Swapping side chains on a minibinder against a bacterial carboxymuconolactone decarboxylase-like protein

The target, a carboxymuconolactone decarboxylase-like domain-containing protein: MTSYRERQVVAPAIMEDAAPAARAIFDHILTTRKLGFLPNMFAVMGRSPGALEAVAAVGEHARFHSALDEDLREMVICEVSAILGNKYEWRHHIHKVPERLRPIAGSAAIEDEPAPTGPALRFARLLAAGETVPDTLVDSLKEILGDEGLIDLTVMVGYYQLLATFCATIGVEVEETVPEAAMPLKGT

The starting minibinder, 85 residues long: REKMTKEELIEKALELGREKVEEEYPGIDAEEFVDSLDNALKNGDPLEYPLEILLEAADYGDEDLEEVVDAYLKQYAKFHGWRKK

Predicted starting complex, target first:
């Protein structure tokens, strides 16, 4: 688990300073996200436009084409973020978790929820912690979610592991527009 | 104090945004900014930017709404390379 760097070490991309090819990548994201600016994680990543394009494309799948239920997606995101100490994605997503589950989001208590939630979040927590996922859990999730759902769940976990590594290593600052939200205490 | 509708909050936010651009960032095209803020408040991606949640919180006070507008404008200006005067 990587400690979240205290100071952001890469300045965000600025649209008007970017080369035309990079601006085209940024414009696509602004259009799909309905914003006048890139969220800071993407703006920082946009200093490498090709990396941003690839990472944002996975994000578009996760948001628009995933087989997973939307509530389950948000719970997975928050669980992986809590395990890995990714305050950036935690603060961006916790308000999208169903209200009744917010008090236990990011904790092992979420595993006690009925299928698909409980088993899916146990899977996500094990992977994020770098622990072995039992074959029986994988087989159960395949039965519950189908092949496409199991694939999308696995990709979602890996994607947010990638983002956690990026945010923590670079020290990505959370935008002022994003509310404070306490994340469960990790690993102590 | 009466609660405003989401539409009324958005209109008030756009009015505040126009005023703030004209006062604080004279280089920003006020119409482009207002259009951007309008689109974000109405259609913004709820998965990655919780602006709608901040707007609902701002319903309890005009100063909270001004904070939302200020924060959006600051991010907008930063991404587009504008500096506050």
């Amino acid at each position: 688990m990587t400690s979240y760097r205290e100071r952001q070490v890469v300045a965000p991309a600025i649209m008007e300073d970017a080369a035309p090819a990079a601006r085209a990548i940024f414009d696509h994201i602004l259009t799909t996200r309905k914003l006048g600016f890139l969220p800071n994680m993407f703006a920082v990543m946009g200093r490498s436009p090709g990396a941003l394009e690839a990472v944002a494309a996975v994000g578009e799948h996760a948001r628009f084409h995933s087989a997973l239920d939307e509530d389950l997606r948000e719970m997975v995101i928050c669980e992986v973020s809590a395990i890995l100490g990714n305050k950036y994605e935690w603060r961006h997503h916790i308000h999208k978790v169903p209200e009744r589950l917010r008090p236990i989001a990011g904790s092992a208590a979420i595993e006690d929820e009925p299928a698909p939630t409980g088993p899916a979040l146990r899977f996500a927590r094990l992977l994020a912690a770098g622990e072995t996922v039992p074959d029986t859990l994988v087989d159960s999730l395949k039965e519950i979610l189908g092949d496409e759902g199991l694939i999308d769940l696995t990709v979602m976990v890996g994607y947010y592991q990638l983002l956690a590594t990026f945010c923590a290593t670079i020290g990505v600052e959370v935008e002022e527009t994003v509310p404070e939200a306490a994340m469960p205490l990790k690993g102590t | 104090r009466e609660k405003m509708t989401k539409e009324e909050l958005i209109e008030k936010a756009l009015e505040l945004g126009r005023e703030k651009v004209e006062e604080e960032y004279p280089g920003i095209d006020a119409e482009e900014f207002v259009d951007s803020l309008d689109n974000a408040l109405k259609n913004g991606d709820p998965l990655e930017y919780p602006l709608e949640i901040l707007l609902e919180a701002a319903d309890y006070g005009d100063e909270d709404l001004e904070e939302v507008v200020d924060a959006y404008l600051k991010q907008y200006a930063k991404f587009h390379g504008w500096r506050k005067k």

The site centred on the target's K34 to L38 loop. Binder helix 4 lay against that loop, a hydrophobic patch including target M15, F26 and L30, and the target's E175 to T177 stretch. The binder loop between helices 2 and 3 faced a more polar area around target R33, R63, H92 and K96.

None of these binders was made or tested; all structures and binding effects are predictions. Each variant was built on the best design so far, called the baseline, and compared with it.

The first swap was L47S, in the binder loop, where the leucine touched target R63, E74 and K96 and its backbone hydrogen-bonded to K96. Predicted affinity increased, and L47S joined the baseline. The backbone of S47 bonded to target H92 instead, and binder E48 gained contact with target P39. A small polar residue probably suited these charged surroundings better than a greasy one.

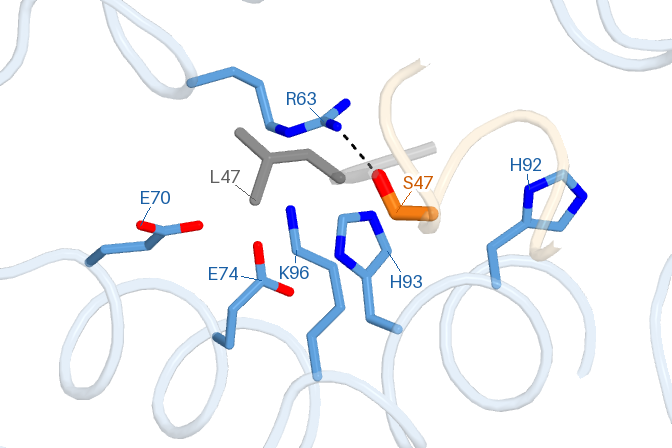
L47S near target R63, E74, H92 and K96, with the old side chain gray, the new one orange and target residues blue. Here and below, any dashes link polar atoms that lie close in one sampled model; the text goes by what most predictions agree on, which may be fewer bonds.

D38E lengthened an acidic side chain on helix 2 that had no lasting contact with the target. It was predicted to be neutral and was not kept. The glutamate found no partner either.

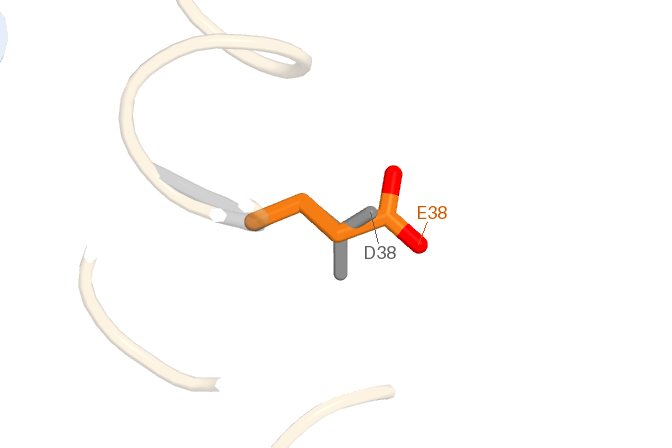
D38E, with no target residue near enough to draw.

Y76F removed the hydroxyl from a helix 4 ring resting against target G36. Computed binding stayed about level, so the baseline stood. Phenylalanine still covered G36, suggesting that the ring was enough for this contact, although binder E48 lost touch with target P39.

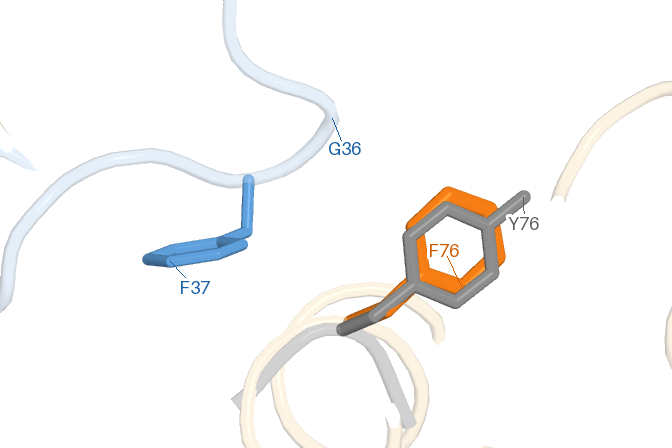
Y76F beside target G36 and F37.

N43H+S47F+Y76F combined that swap with changes to N43, which leaned on target K34 from helix 2, and S47, with its backbone bond to target H92. Predicted affinity decreased. H43 and F76 kept the same partners, while F47 met target R63 and bonded through its backbone to K96. Binder D45 lost its salt bridge to target R63, and binder S36 and N39 let go of target G36 and K34. Bulk at 47 may have disturbed the loop, but this variant could not separate the swaps.

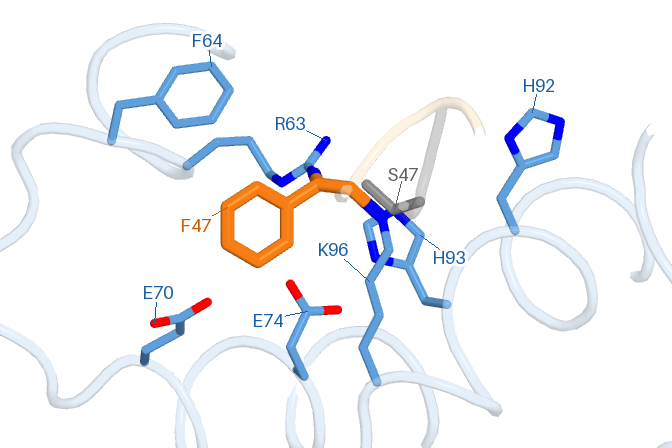
S47F among target R63, F64, E74, H92 and K96.

F79W enlarged a helix 4 residue nestled among target M15, F26, L30, F37 and L38, with a main-chain hydrogen bond to M15. The swap was predicted to be deleterious. Tryptophan kept those contacts and also reached target A13 and A43, but binder S36 lost its bond to target G36, and binder H80 its contact with M15. The larger ring seemed to fit only at a cost to other contacts.

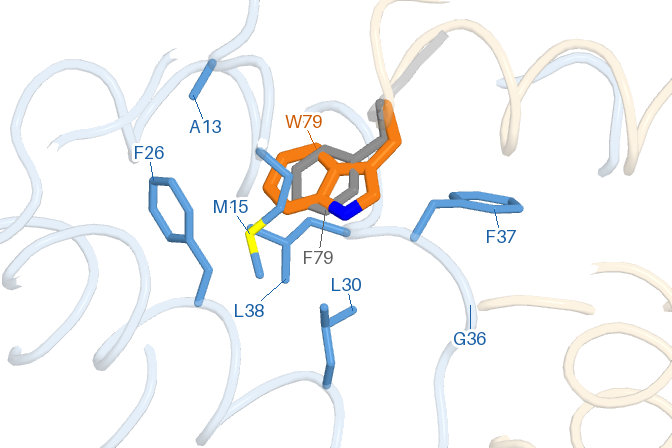
F79W surrounded by target A13, M15, F26, L30, F37 and L38.

F79L put a smaller, nonaromatic side chain into the same hydrophobic patch. Computed binding went down sharply. The complex could not be modelled reliably, so there were no new contacts to interpret. Leucine may have been unable to fill the space that the flat ring occupied.

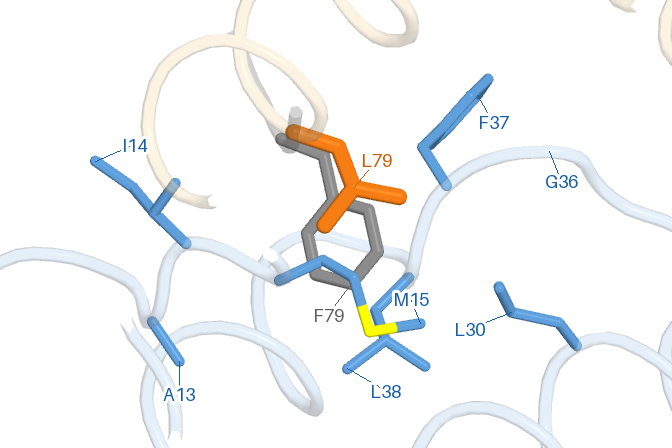
F79L laid onto the earlier design's pose, near target M15, L30, F37 and L38.

A58I added bulk at a helix 3 position that made no regular contact with the target. Predicted affinity rose, and the baseline became L47S+A58I. The isoleucine did not engage the target either, but the binder loop changed partners: the S47 backbone bond moved from target H92 to H95, binder E48 formed a salt bridge with target K96, and binder Y49 met target H95. Binder N39 and D45 lost their links to target K34 and K96. The benefit was presumably indirect, perhaps through packing within the binder.

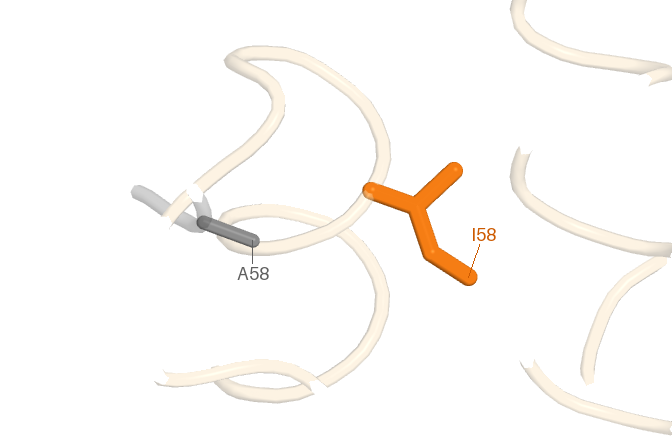
A58I with the old binder laid onto the new pose and no target residue close enough to show.

S47F was then tried alone, replacing a serine that now touched target K96 and bonded through its backbone to H95. Computed binding went down. The binder shifted on the target, F47 lay against target R63, and binder E48 lost its packing against R63 and its salt bridge to K96. Together with the leucine result, this suggested that large hydrophobic side chains suited position 47 poorly.

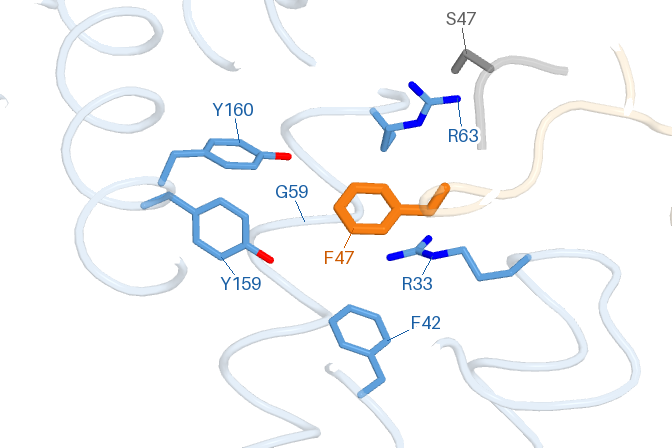
S47F near target R33, F42, R63, Y159 and Y160, with the old binder laid onto the new pose.

E7K+D35E+I53F changed two residues outside the interface, on helices 1 and 2, along with I53, which touched target T177 from helix 3. The combination was predicted to be deleterious. F53 reached target H95, V178 and P179, and binder F79 picked up target L30, while binder Q75 lost a hydrogen bond to target T177. That loss or the charge reversal at 7 could have contributed, but no single swap could be blamed.

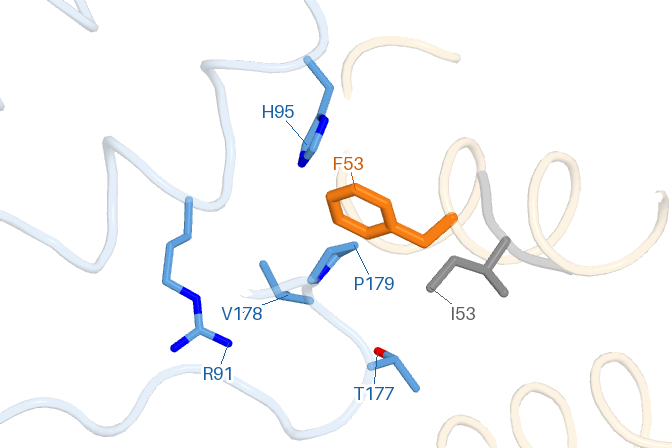
I53F alongside target R91, H95, T177, V178 and P179.

L9K placed a charge on helix 1, where the leucine had no stable target partner. Predicted affinity hardly moved, and the swap was dropped. The lysine also stayed off the target. Elsewhere, gains and losses may have balanced, as when binder D45 took over the salt bridge to target K96 from binder E48.

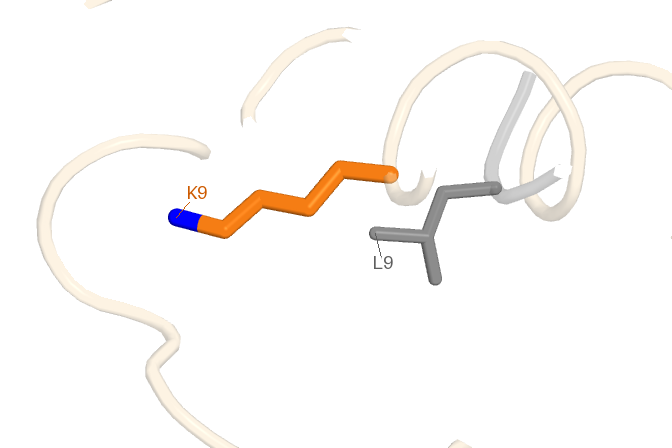
L9K, with no target residue within drawing range.

G44D+Q75N+H80F altered a loop glycine that only grazed target R33 and K34, plus two helix 4 residues. Q75 contacted target F37 and E175 and hydrogen-bonded to T177. H80 sat against target M15 and E16, with hydrogen bonds to E16 and the G36 backbone. Predicted affinity fell steeply. In a shifted pose, D44 had no steady partner, N75 kept only target F37, and F80 kept only target M15. Lost hydrogen bonds were a plausible cause, since asparagine has less reach than glutamine and a phenyl ring lacks histidine's nitrogens, though each swap's share was unknown.

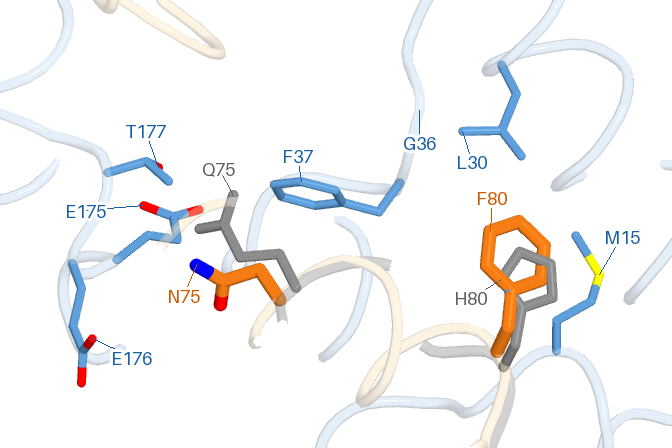
H80F and Q75N with target M15, G36, F37, E175 and T177.

D35E came back by itself, at a helix 2 position that did not engage the target. The prediction was neutral, leaving the baseline unchanged. E35 made no lasting contact, and binder E48 lost some packing against target R63. The earlier decrease with E7K+D35E+I53F therefore probably involved the other swaps or their combination.

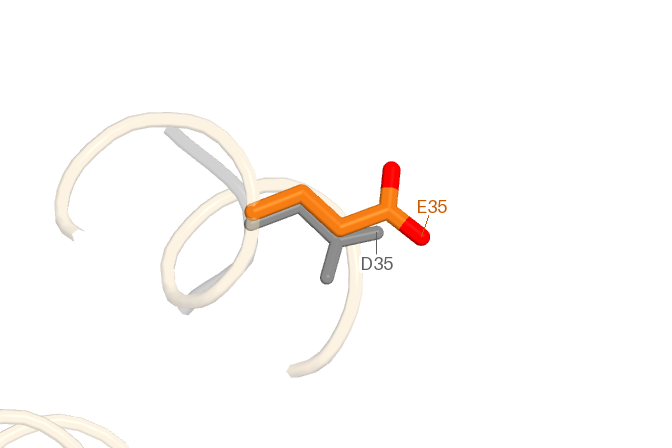
D35E, with no target residue nearby to display.

Y49R+H80F+W82K replaced the loop tyrosine lying against target H95, V178 and P179, the histidine bonded to target E16 and G36, and a tryptophan near the binder's C-terminus with no regular target contact. This set was predicted to be strongly deleterious. R49 touched target H92, H95 and V178 but not P179, F80 again held only target M15, and K82 met target E16. Binder S36, N43 and D45 also lost their links to target G36, K34 and R63. Both variants containing H80F had fared badly, which made it a suspect without isolating it.

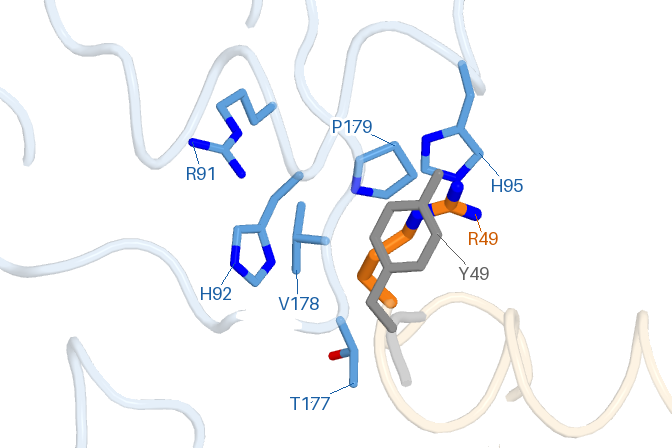
Y49R facing target H92, H95, V178 and P179.

F79Y added a hydroxyl to the ring that, in this baseline, contacted target M15, F26, F37 and L38. A large decrease in predicted affinity followed. Tyrosine kept the main-chain bond to target M15 but traded F26 for L30, and the binder loop lost interactions with target H95 and K96. Burying a hydroxyl among hydrophobic side chains was probably costly. Taken with tryptophan and leucine, this pointed to a patch closely matched to phenylalanine.

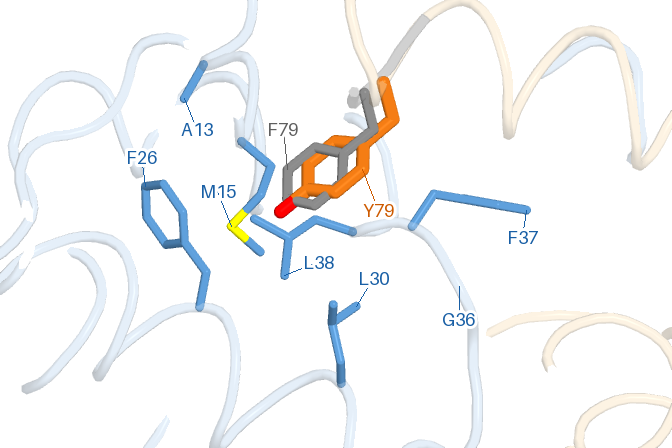
F79Y amid target M15, F26, L30, F37 and L38.

E48K reversed the charge of a loop residue that formed salt bridges with target R63 and K96. Computed binding declined. The lysine lay against target R33 and L35, close to the arginine's positive charge, and binder Q75 lost its bond to target T177. Exchanging attraction for repulsion was the likely reason, and new bonds from binder S47 to target R63 and K96 apparently did not compensate.

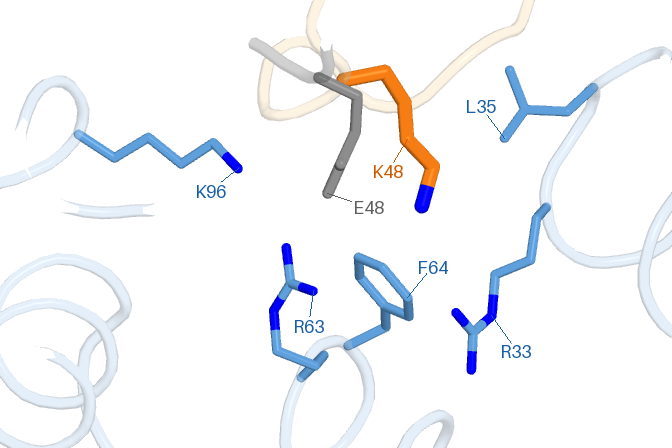
E48K near target R33, L35, R63 and K96.

Y49Q exchanged the ring contacting target H95, V178 and P179 for a flexible amide. Predicted affinity decreased. Glutamine touched only target L35, while binder S47, E48 and P50 lost interactions with target H95, K96 and T177, respectively. The broad aromatic face may have both supplied packing and helped position the loop.

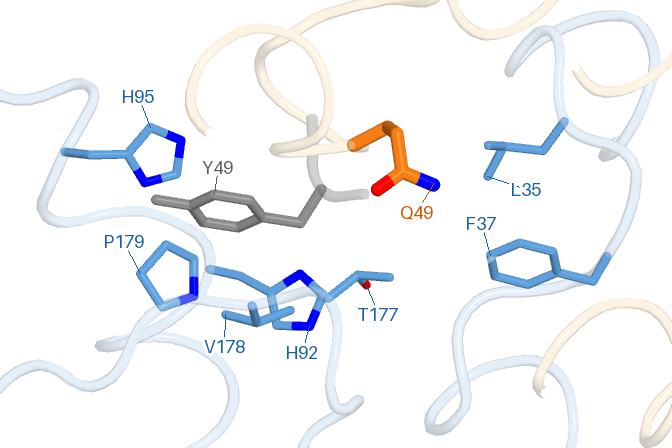
Y49Q with target L35, H95, T177, V178 and P179.

Y72F took the hydroxyl off a helix 4 tyrosine that touched target L35 and F37 and hydrogen-bonded to the G36 backbone. Computed binding dropped a long way. F72 retained only target F37, and the binder loop's contacts rearranged. Since only the hydroxyl was removed, its bond to the target backbone was probably important. The same swap had been predicted neutral at binder Y76, which made no such bond.

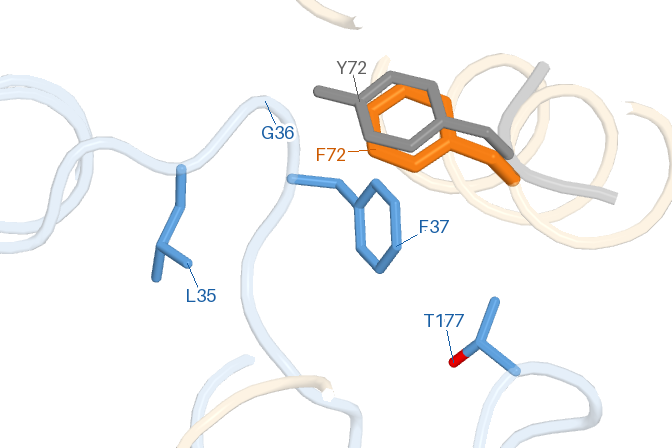
Y72F next to target L35, G36, F37 and T177.

I53F+Y60K+W82A changed the helix 3 isoleucine touching target T177 and two aromatics with no steady target contact, Y60 on helix 3 and W82 in the tail. The combination was predicted to be beneficial, and all three swaps were kept. F53 rested on target P179, binder F79 regained target L30, and K60 and A82 stayed off the target. Aromatic rings often stack well on proline, but I53F had also appeared in a losing variant, so the contacts alone did not explain the gain.

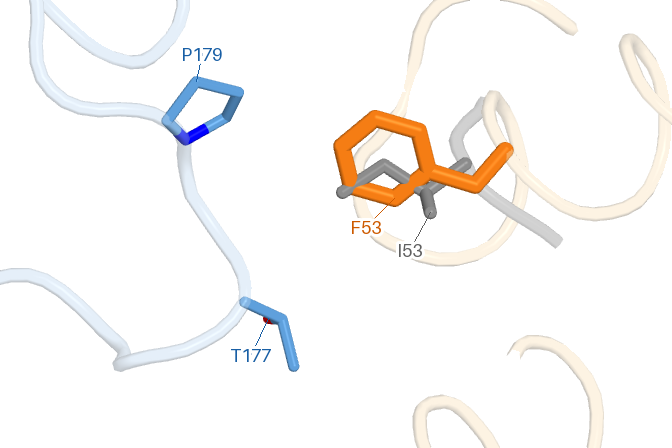
I53F beside target T177 and P179.

The best design overall was L47S+I53F+A58I+Y60K+W82A, with a confidently modelled interface and predicted binding far better than that of the start.

Its sequence: REKMTKEELIEKALELGREKVEEEYPGIDAEEFVDSLDNALKNGDPSEYPLEFLLEAIDKGDEDLEEVVDAYLKQYAKFHGARKK

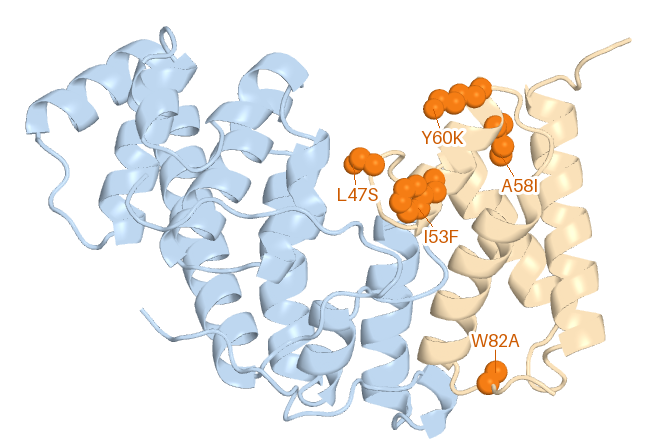
The whole final complex, with the target pale blue, the binder pale orange and side chains that differ from the start as orange spheres.

Against this target, the predictions favored a closely fitted helix 4. That meant phenylalanine at binder 79 for the patch around target M15, F26 and F37, and tyrosine at binder 72 to bond with the target G36 backbone. Binder H80, bonded to target E16 and G36, and binder Q75, against target F37 and E175, also looked worth keeping, though they were changed only in combinations. Binder 76 accepted tyrosine or phenylalanine.

In the binder loop, the predictions favored a small serine at 47, an acid at 48 to join binder D45 opposite target R63, and tyrosine at 49 against target H95, V178 and P179. On helix 3, isoleucine at 58 helped without touching the target, while phenylalanine at 53 was supported only alongside Y60K and W82A. The changes they argued against were a large hydrophobic residue at 47, a positive charge at 48, losing the ring at 49 or the hydroxyl at 72, and making 79 larger, smaller or more polar.